# A Nanobody Against a Stanieria Cold-Shock DNA-Binding Domain Protein

The target is a cold-shock DNA-binding domain protein from Stanieria, and the binder is a nanobody; residues are numbered sequentially along each chain shown.

Target sequence: MNITPTINYLNLEQNQKVNSLIKEQLNQLESVCHAIQNCYIAIENAHEYQKSGTSYRVTLHLSVAPDQEFLVVRNPDYAQEYESWESIIEDVFTKATHQIIELT

Starting nanobody, the first baseline: QVQLVESGGGLVQAGGSLRLSCAASGSISGINVMGWYRQAPGKERELVAAILLAIGKTYYADSVKGRFTISRDNAKNTVYLQMNSLKPEDTAVYYCAAQNLNAWKKYWGQGTQVTVSS

Predicted complex (target, then binder):
């Protein structure tokens, strides 16, 4: 049974391509883990000041039955000038899947 | 239930390569993840690489990313770990694992020793 992710944009406008990528990533994970109950993801422009090279914070929180919680946070890396939002989103889902595989 | 047979371990010099194989048999219908773990003496067993069998998506530990490749034979219940650019730190017993994530079940092989000399 497919769940609908809760997607929050903080200091950013909604993006349908981002929504679609998140749903695709979640569907891939659901194909092997049917016990996912909730998926929350926040995408935030976490800049405290105005220099170029805007960096994003992405937070992924998964609830998996019966009482497992997985939290992955990808903070801005100010030493790295550019990373696409696709790469960051894929990375947080990859890390979460890795944690689920390790725990079992 | 599920039997896993590893092969391909051995002694190799730093910078060298090895290819591990793991064949799964038995009651495998619910198995949806296969992977490789390793355990060095005095350390905890750690996940090295995994593959989601239905879609072929792969996952790697940071310490091996870019050097190791997990793959599978679609016609057989066999996964491989190609290990390149081996380092002494890769020395460990490597265990194949098969998982049914929906049942929270994990099955282990008996392990194969990989020793990387300098």

Every structure and every verdict on binding below comes from computation; none has been measured in an experiment.

## K106M

The first mutation replaces a lysine in CDR3 with methionine. In the baseline, the side chain of binder K106 hydrogen-bonds to the backbone of target residues I101, E102 and T104, and it also lies against T104. Methionine is similarly long, but it is uncharged and a poor hydrogen-bonding partner.

The mutant is inferior by the score, and K106 stays. The model settles on no dependable position for M106, so its new contacts cannot be described. A likely reason for the loss is that methionine cannot replace lysine's hydrogen bonds to the target backbone.

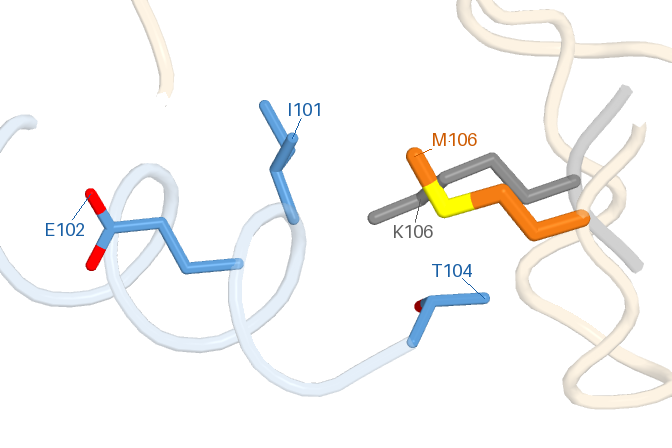
Close-up of K106M with target residues I101, E102 and T104; the old side chain is gray, the new one orange and the target's residues blue. Throughout, dashed lines are the polar contacts of just the one model drawn; the text follows the consensus of the predictions, so the two can differ.

## A50G

Position 50 is in CDR2, where the small side chain of binder A50 rests against target I101. Glycine removes that side chain altogether, taking away a methyl group and leaving the binder's backbone freer to move.

This mutation is predicted to be harmful, and the baseline is unchanged. The pose around G50 is too uncertain to interpret. Losing the methyl group's nonpolar contact with I101 may be part of the cause, and added flexibility may be another.

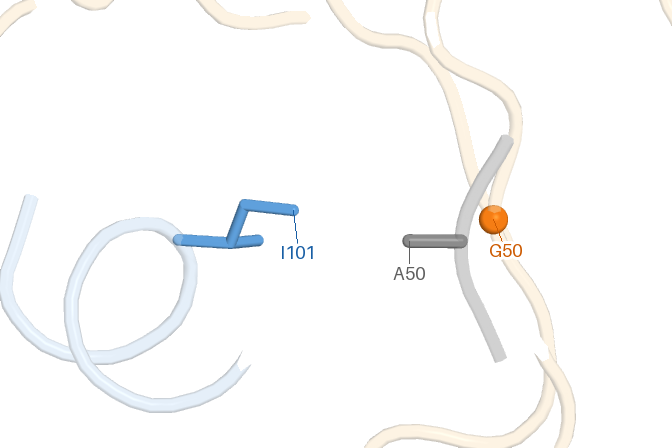
Close-up of A50G, with target residue I101 drawn.

## N32H

Binder N32, in CDR1, does two things at target V32: its side chain hydrogen-bonds to the backbone there, and it packs against the residue as well. Histidine can also form hydrogen bonds, but it is larger and carries an aromatic ring.

By the score, the mutant is inferior, so asparagine remains. No reliable placement emerges for H32. Its different size and shape may prevent it from filling asparagine's role, though the model does not show how.

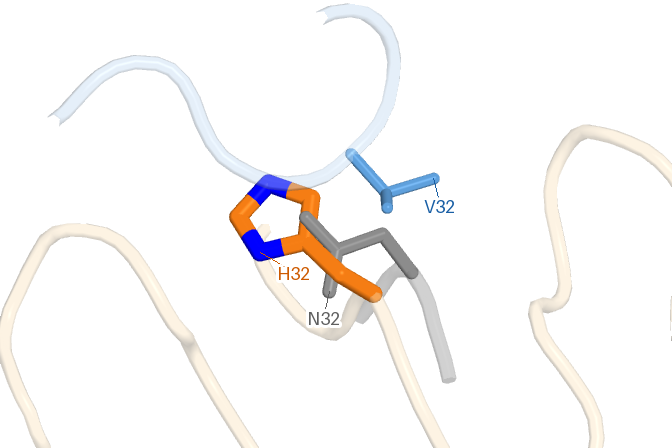
Close-up of N32H beside target residue V32.

## V33F

Next to it in CDR1, binder V33 makes a compact nonpolar contact with target I101. Phenylalanine keeps the nonpolar character but is much bulkier, and it is aromatic.

The mutant is far inferior by the score, and V33 is kept. The model gives no trustworthy pose for F33. Since the nonpolar character is preserved, the likeliest problem is size: the space that suits valine may not admit a phenyl ring.

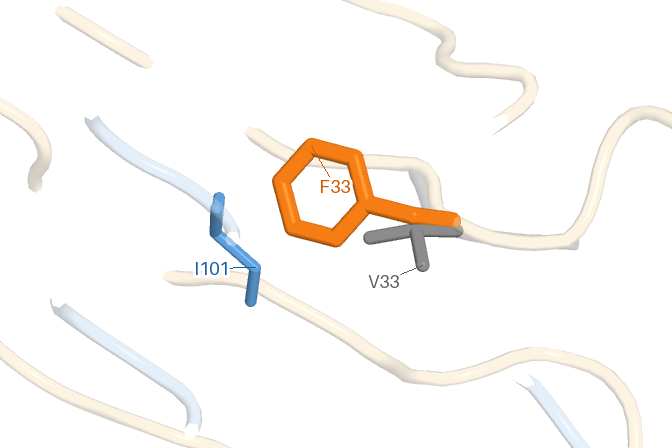
Close-up of V33F, with target residue I101 drawn.

## N32A

Here the mutation returns to CDR1 position 32, where the asparagine side chain hydrogen-bonds to the backbone of target V32 and packs on that residue. Alanine is small and cannot make a side-chain hydrogen bond.

The mutation is predicted to be harmful, and the baseline keeps N32. A32 still touches V32, but the hydrogen bond is gone. Nearby, binder K57 exchanges a hydrogen bond to target Q28 for one to T94. The result suggests that packing alone does not make up for the missing polar contact at V32.

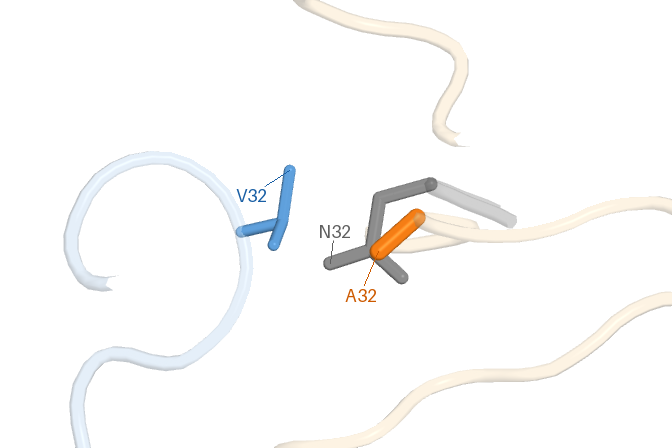
Close-up of N32A, with target residue V32 drawn.

## L101V

Binder L101 is in CDR3, packed against target V32 and T104. Valine is also nonpolar, but it is shorter and branches closer to the backbone.

This mutant is superior by the score, and V101 is carried forward into the new baseline. V101 keeps both contacts and adds one with target C33. Elsewhere, binder V33 now also packs on V32, and the side chain of N102 gains a hydrogen bond to the V32 backbone, while K106 loses its contacts with T104. The smaller side chain may let the surrounding residues settle closer to V32, although the contacts do not prove this.

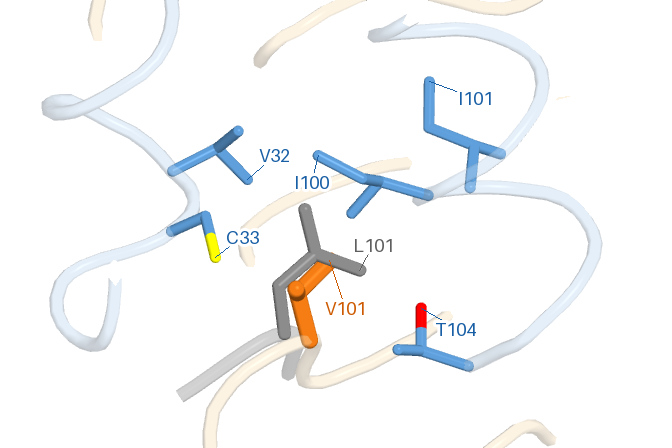
Close-up of L101V with target residues V32, C33, I100, I101 and T104.

## Y59W

Binder Y59, in CDR2, lies against target T94 and T97. Tryptophan is another aromatic residue, with a larger double ring and no hydroxyl group.

The mutant is inferior by the score, and Y59 is retained. W59 still packs on T94 but touches H98 in place of T97. Farther away, V101 loses its contact with T104, while K106 regains a hydrogen bond to that residue's backbone. The extra bulk may be what shifts the side chain off T97.

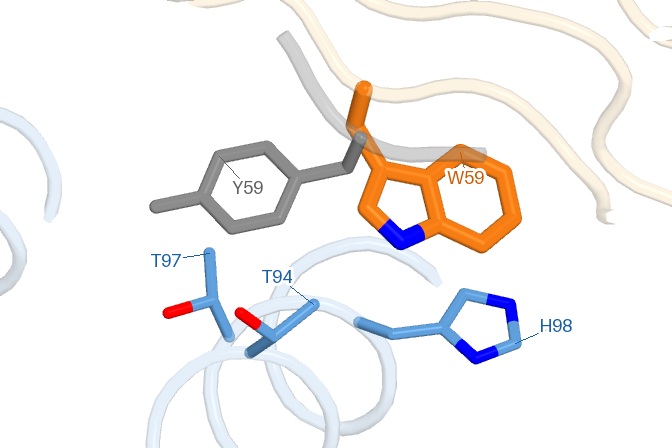
Close-up of Y59W with target residues T94, T97 and H98.

## A54P

Binder A54, in CDR2, makes no steady contact with the target. Proline offers a larger nonpolar surface and restricts the movement of the binder's backbone.

The mutation is predicted to be helpful, and P54 joins V101 in the baseline. The new side chain packs on target S31 and V32. The side chain of N102 also gains a hydrogen bond to H34, and K106 again packs on T104. Proline's added surface, its stiffness, or both could explain the gain; the model cannot separate them.

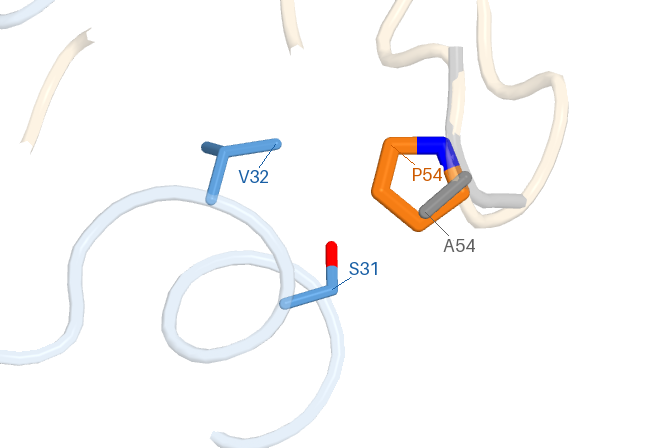
Close-up of A54P, with target residues S31 and V32 drawn.

## I55L

Beside the new proline, binder I55 packs on target Q28. Leucine has the same number of carbon atoms and is just as nonpolar, but it branches farther from the backbone.

By the score the mutant is inferior, so I55 remains. L55 in fact touches more, reaching both Q28 and S31, yet K57 loses its hydrogen bond to Q28. The change in side-chain shape may disturb that neighboring polar contact, which would explain why an added nonpolar contact brings no benefit.

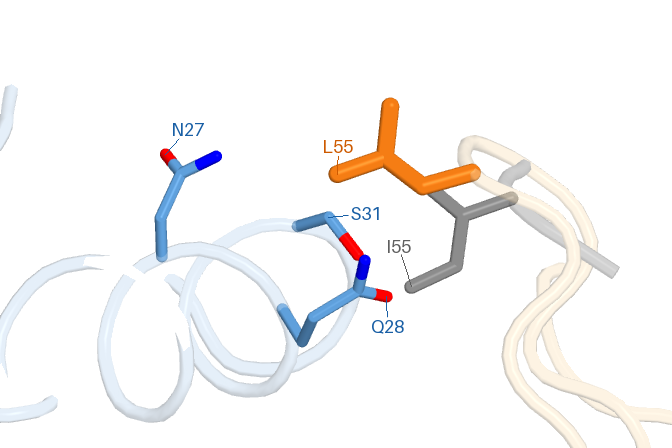
Close-up of I55L with target residues N27, Q28 and S31.

## Y59I

At CDR2 position 59, the baseline's tyrosine now packs on target T94, T97 and H98. Isoleucine gives up the aromatic ring and the hydroxyl group for a smaller, branched nonpolar side chain.

The mutant is superior by the score, and I59 is carried forward alongside V101 and P54. I59 keeps all three target contacts. Around it, the backbone of binder L47 hydrogen-bonds to E102, L52 gains packing on T97, and binder D62 forms a salt bridge with target K95; K106 loses its packing on T104. A compact side chain may suit this site because it holds the same contacts while leaving room for its neighbors.

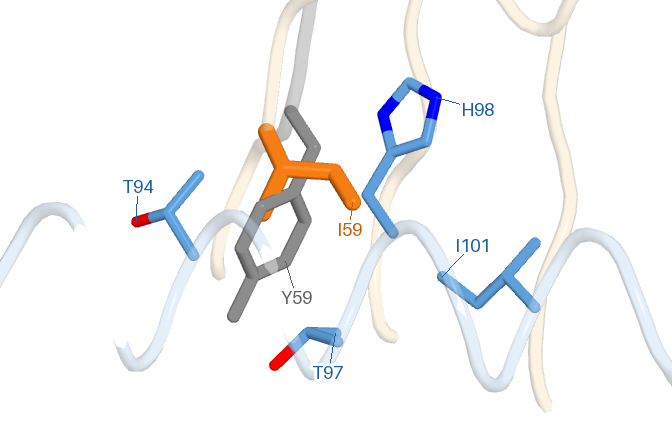
Close-up of Y59I with target residues T94, T97, H98 and I101.

## L52T

Binder L52, also in CDR2, packs on target V32 and T97. Threonine is smaller and has a hydroxyl group, making it more polar.

This mutation is predicted to be harmful, and L52 stays. T52 touches V32 but no longer T97. Binder N32 and V33 also lose packing on V32, and L47 loses packing on I101, while K57 gains a hydrogen bond and packing at T94. The smaller, more polar side chain probably covers the nonpolar surface less well.

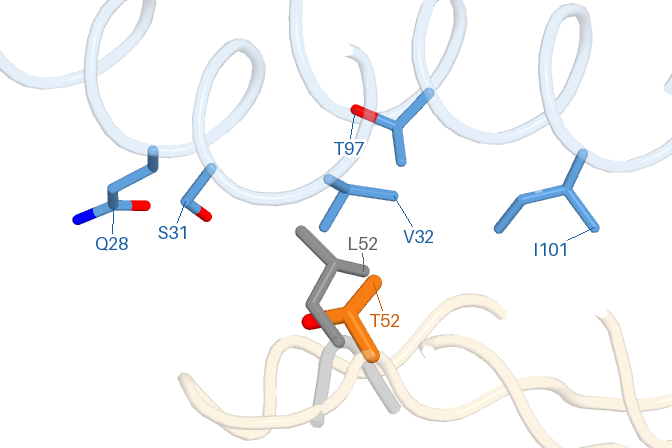
Close-up of L52T with target residues Q28, S31, V32, T97 and I101.

## I59N

The isoleucine now at position 59 packs on target T94, T97 and H98. Asparagine is polar and can form hydrogen bonds where isoleucine offers only nonpolar contact.

The mutation is predicted to be harmless, with a score about level with the baseline's, and I59 is kept. N59 hydrogen-bonds to the T94 backbone and to H98, and it packs on H98 but not on T94 or T97. The backbone of L47 also hydrogen-bonds to H98, and A50 packs on I101. New polar contacts may roughly offset the lost nonpolar ones.

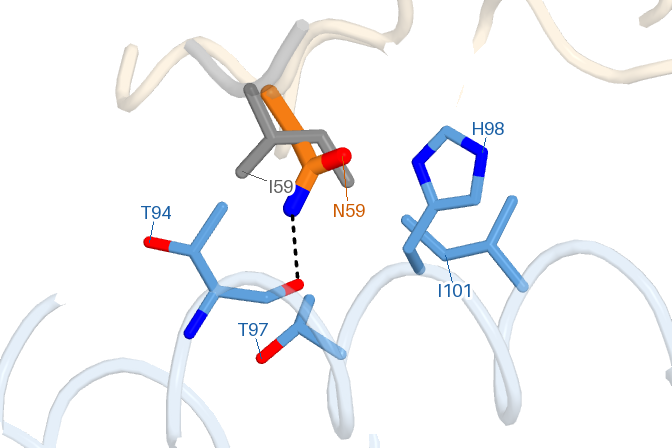
Close-up of I59N with target residues T94, T97, H98 and I101.

## V33L

In the current baseline, binder V33 in CDR1 packs on both target V32 and I101. Leucine is only one carbon larger and equally nonpolar.

The mutant is far inferior by the score, and valine remains. L33 holds I101 but loses V32. Binder L52 and V101 lose packing on T97 and T104 respectively, and K106 loses its hydrogen bond to the E102 backbone while regaining packing on T104. As with phenylalanine, a side chain larger than valine appears poorly accommodated here.

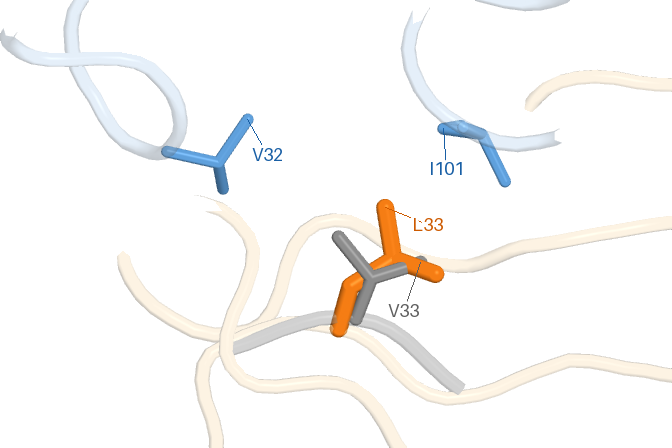
Close-up of V33L, with target residues V32 and I101 drawn.

## N32G

This mutation replaces N32, whose side chain still hydrogen-bonds to the backbone of target V32 and packs on it. Glycine has no side chain with which to do either.

The mutant is far inferior by the score, so N32 is kept. G32 makes only marginal contact with V32. The D62 salt bridge with K95 also disappears, as does packing by L47 on I101 and by K57 on Q28, though Q99 now packs on I101. Losing the entire side chain, and with it the hydrogen bond, is the simplest explanation.

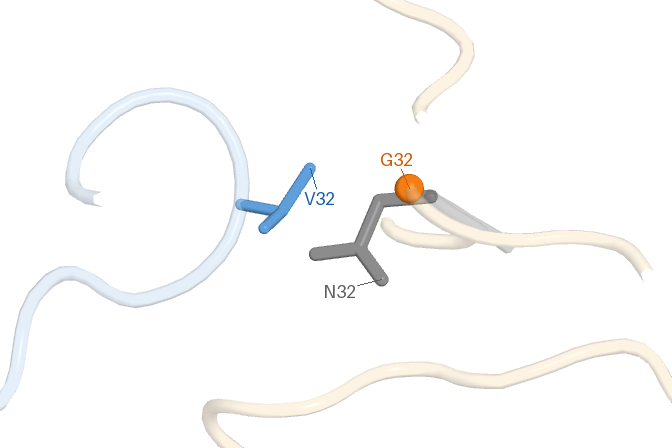
Close-up of N32G beside target residue V32.

## Q99R

Binder Q99, in CDR3, uses its side chain to hydrogen-bond to the backbone of target I101 and to T104. Arginine is longer and positively charged.

The mutation is predicted to be harmful, and glutamine stays. R99 keeps the hydrogen bond to the I101 backbone and packs on that residue, but its bond to T104 is lost. Binder Y37 gains contacts with E102, while L47 loses its contacts with I101 and E102. The longer side chain may displace this neighboring framework contact.

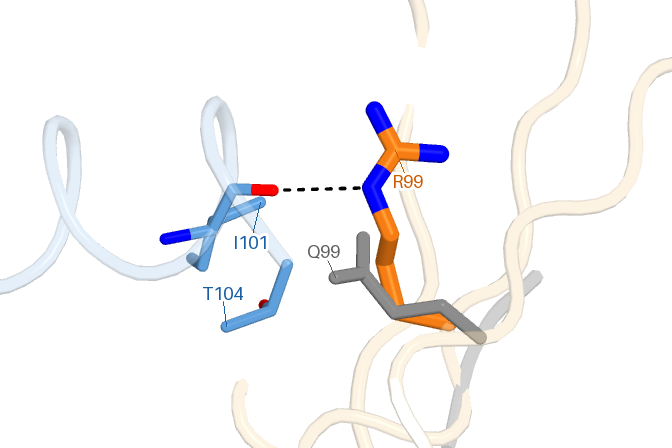
Close-up of Q99R, with target residues I101 and T104 drawn.

## N102W

Binder N102, also in CDR3, hydrogen-bonds through its side chain to the backbone of target V32 and H34 and to H34 itself, and it packs on H34. Tryptophan brings a large aromatic surface in place of a compact amide.

The mutant is far inferior by the score, and N102 is retained. W102 still packs on H34, but every one of those hydrogen bonds is lost. Aromatic packing apparently does not compensate for them.

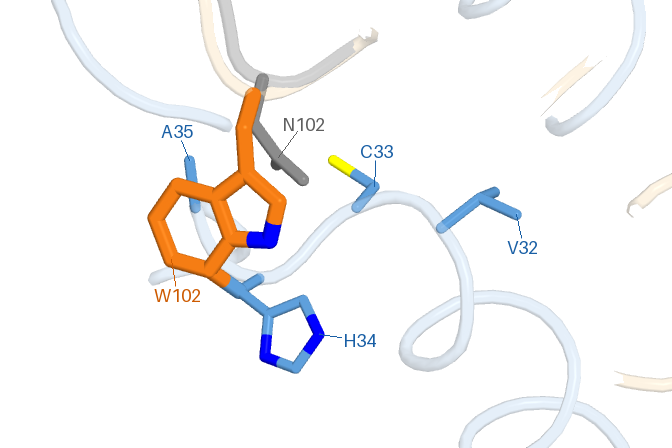
Close-up of N102W with target residues V32, C33, H34 and A35.

## The Final Design

The best design is the Y59I mutant, which combines L101V, A54P and Y59I. It is far superior to the starting nanobody by the score, and its interface is modelled with confidence.

Final nanobody: QVQLVESGGGLVQAGGSLRLSCAASGSISGINVMGWYRQAPGKERELVAAILLPIGKTIYADSVKGRFTISRDNAKNTVYLQMNSLKPEDTAVYYCAAQNVNAWKKYWGQGTQVTVSS

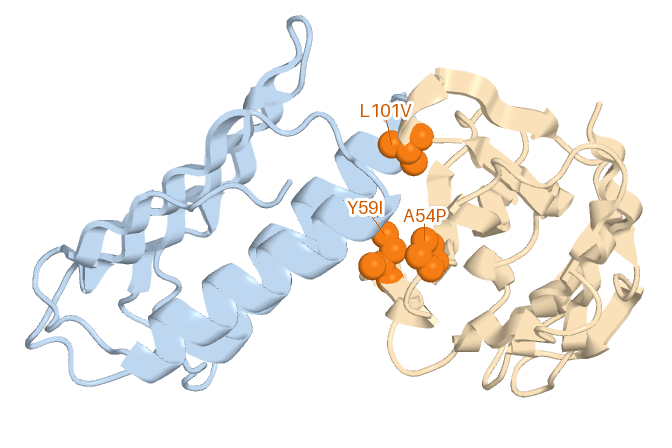
The whole final complex, with the target in pale blue, the binder in pale orange and the side chains that differ from the start shown as orange spheres.

## What This Target Wants from a Binder

The predictions favor a compact nonpolar center framed by precise hydrogen bonds. Around target V32 and I101, binder position 33 favors valine, and both larger nonpolar replacements fare much worse. Position 101 favors valine over leucine, and position 52 favors leucine over the smaller, polar threonine. At position 50, alanine is preferred to glycine.

Polar side chains matter just as much where they meet the target's backbone. Asparagine is favored at position 32, where histidine, alanine and glycine all fall short, and at position 102, where tryptophan gives up the hydrogen bonds. Glutamine at 99 and lysine at 106 are likewise preferred to the one alternative tried at each. Lysine's packing on T104 comes and goes among the better designs, so its hydrogen bonds to the I101 and E102 backbone look like the steadier contribution.

On the CDR2 side, proline at 54 adds useful contact with S31 and V32, and isoleucine at 55 is preferred to leucine. Position 59 is more tolerant: isoleucine scores above tyrosine, asparagine about matches isoleucine, and tryptophan falls below tyrosine. Moderate size seems to matter more there than strictly nonpolar character.

Binder L47, K57, D62 and W104 also touch the target in the final model, but none was mutated, so their individual value remains open. D62 pairs with K95 yet lies close to the like-charged D91, making its net effect especially unclear.

The main things to avoid are extra bulk at position 33, loss of hydrogen-bonding side chains at 32 and 102, and the assumption that more contacts mean a better binder: leucine at 55 gains one and still scores worse.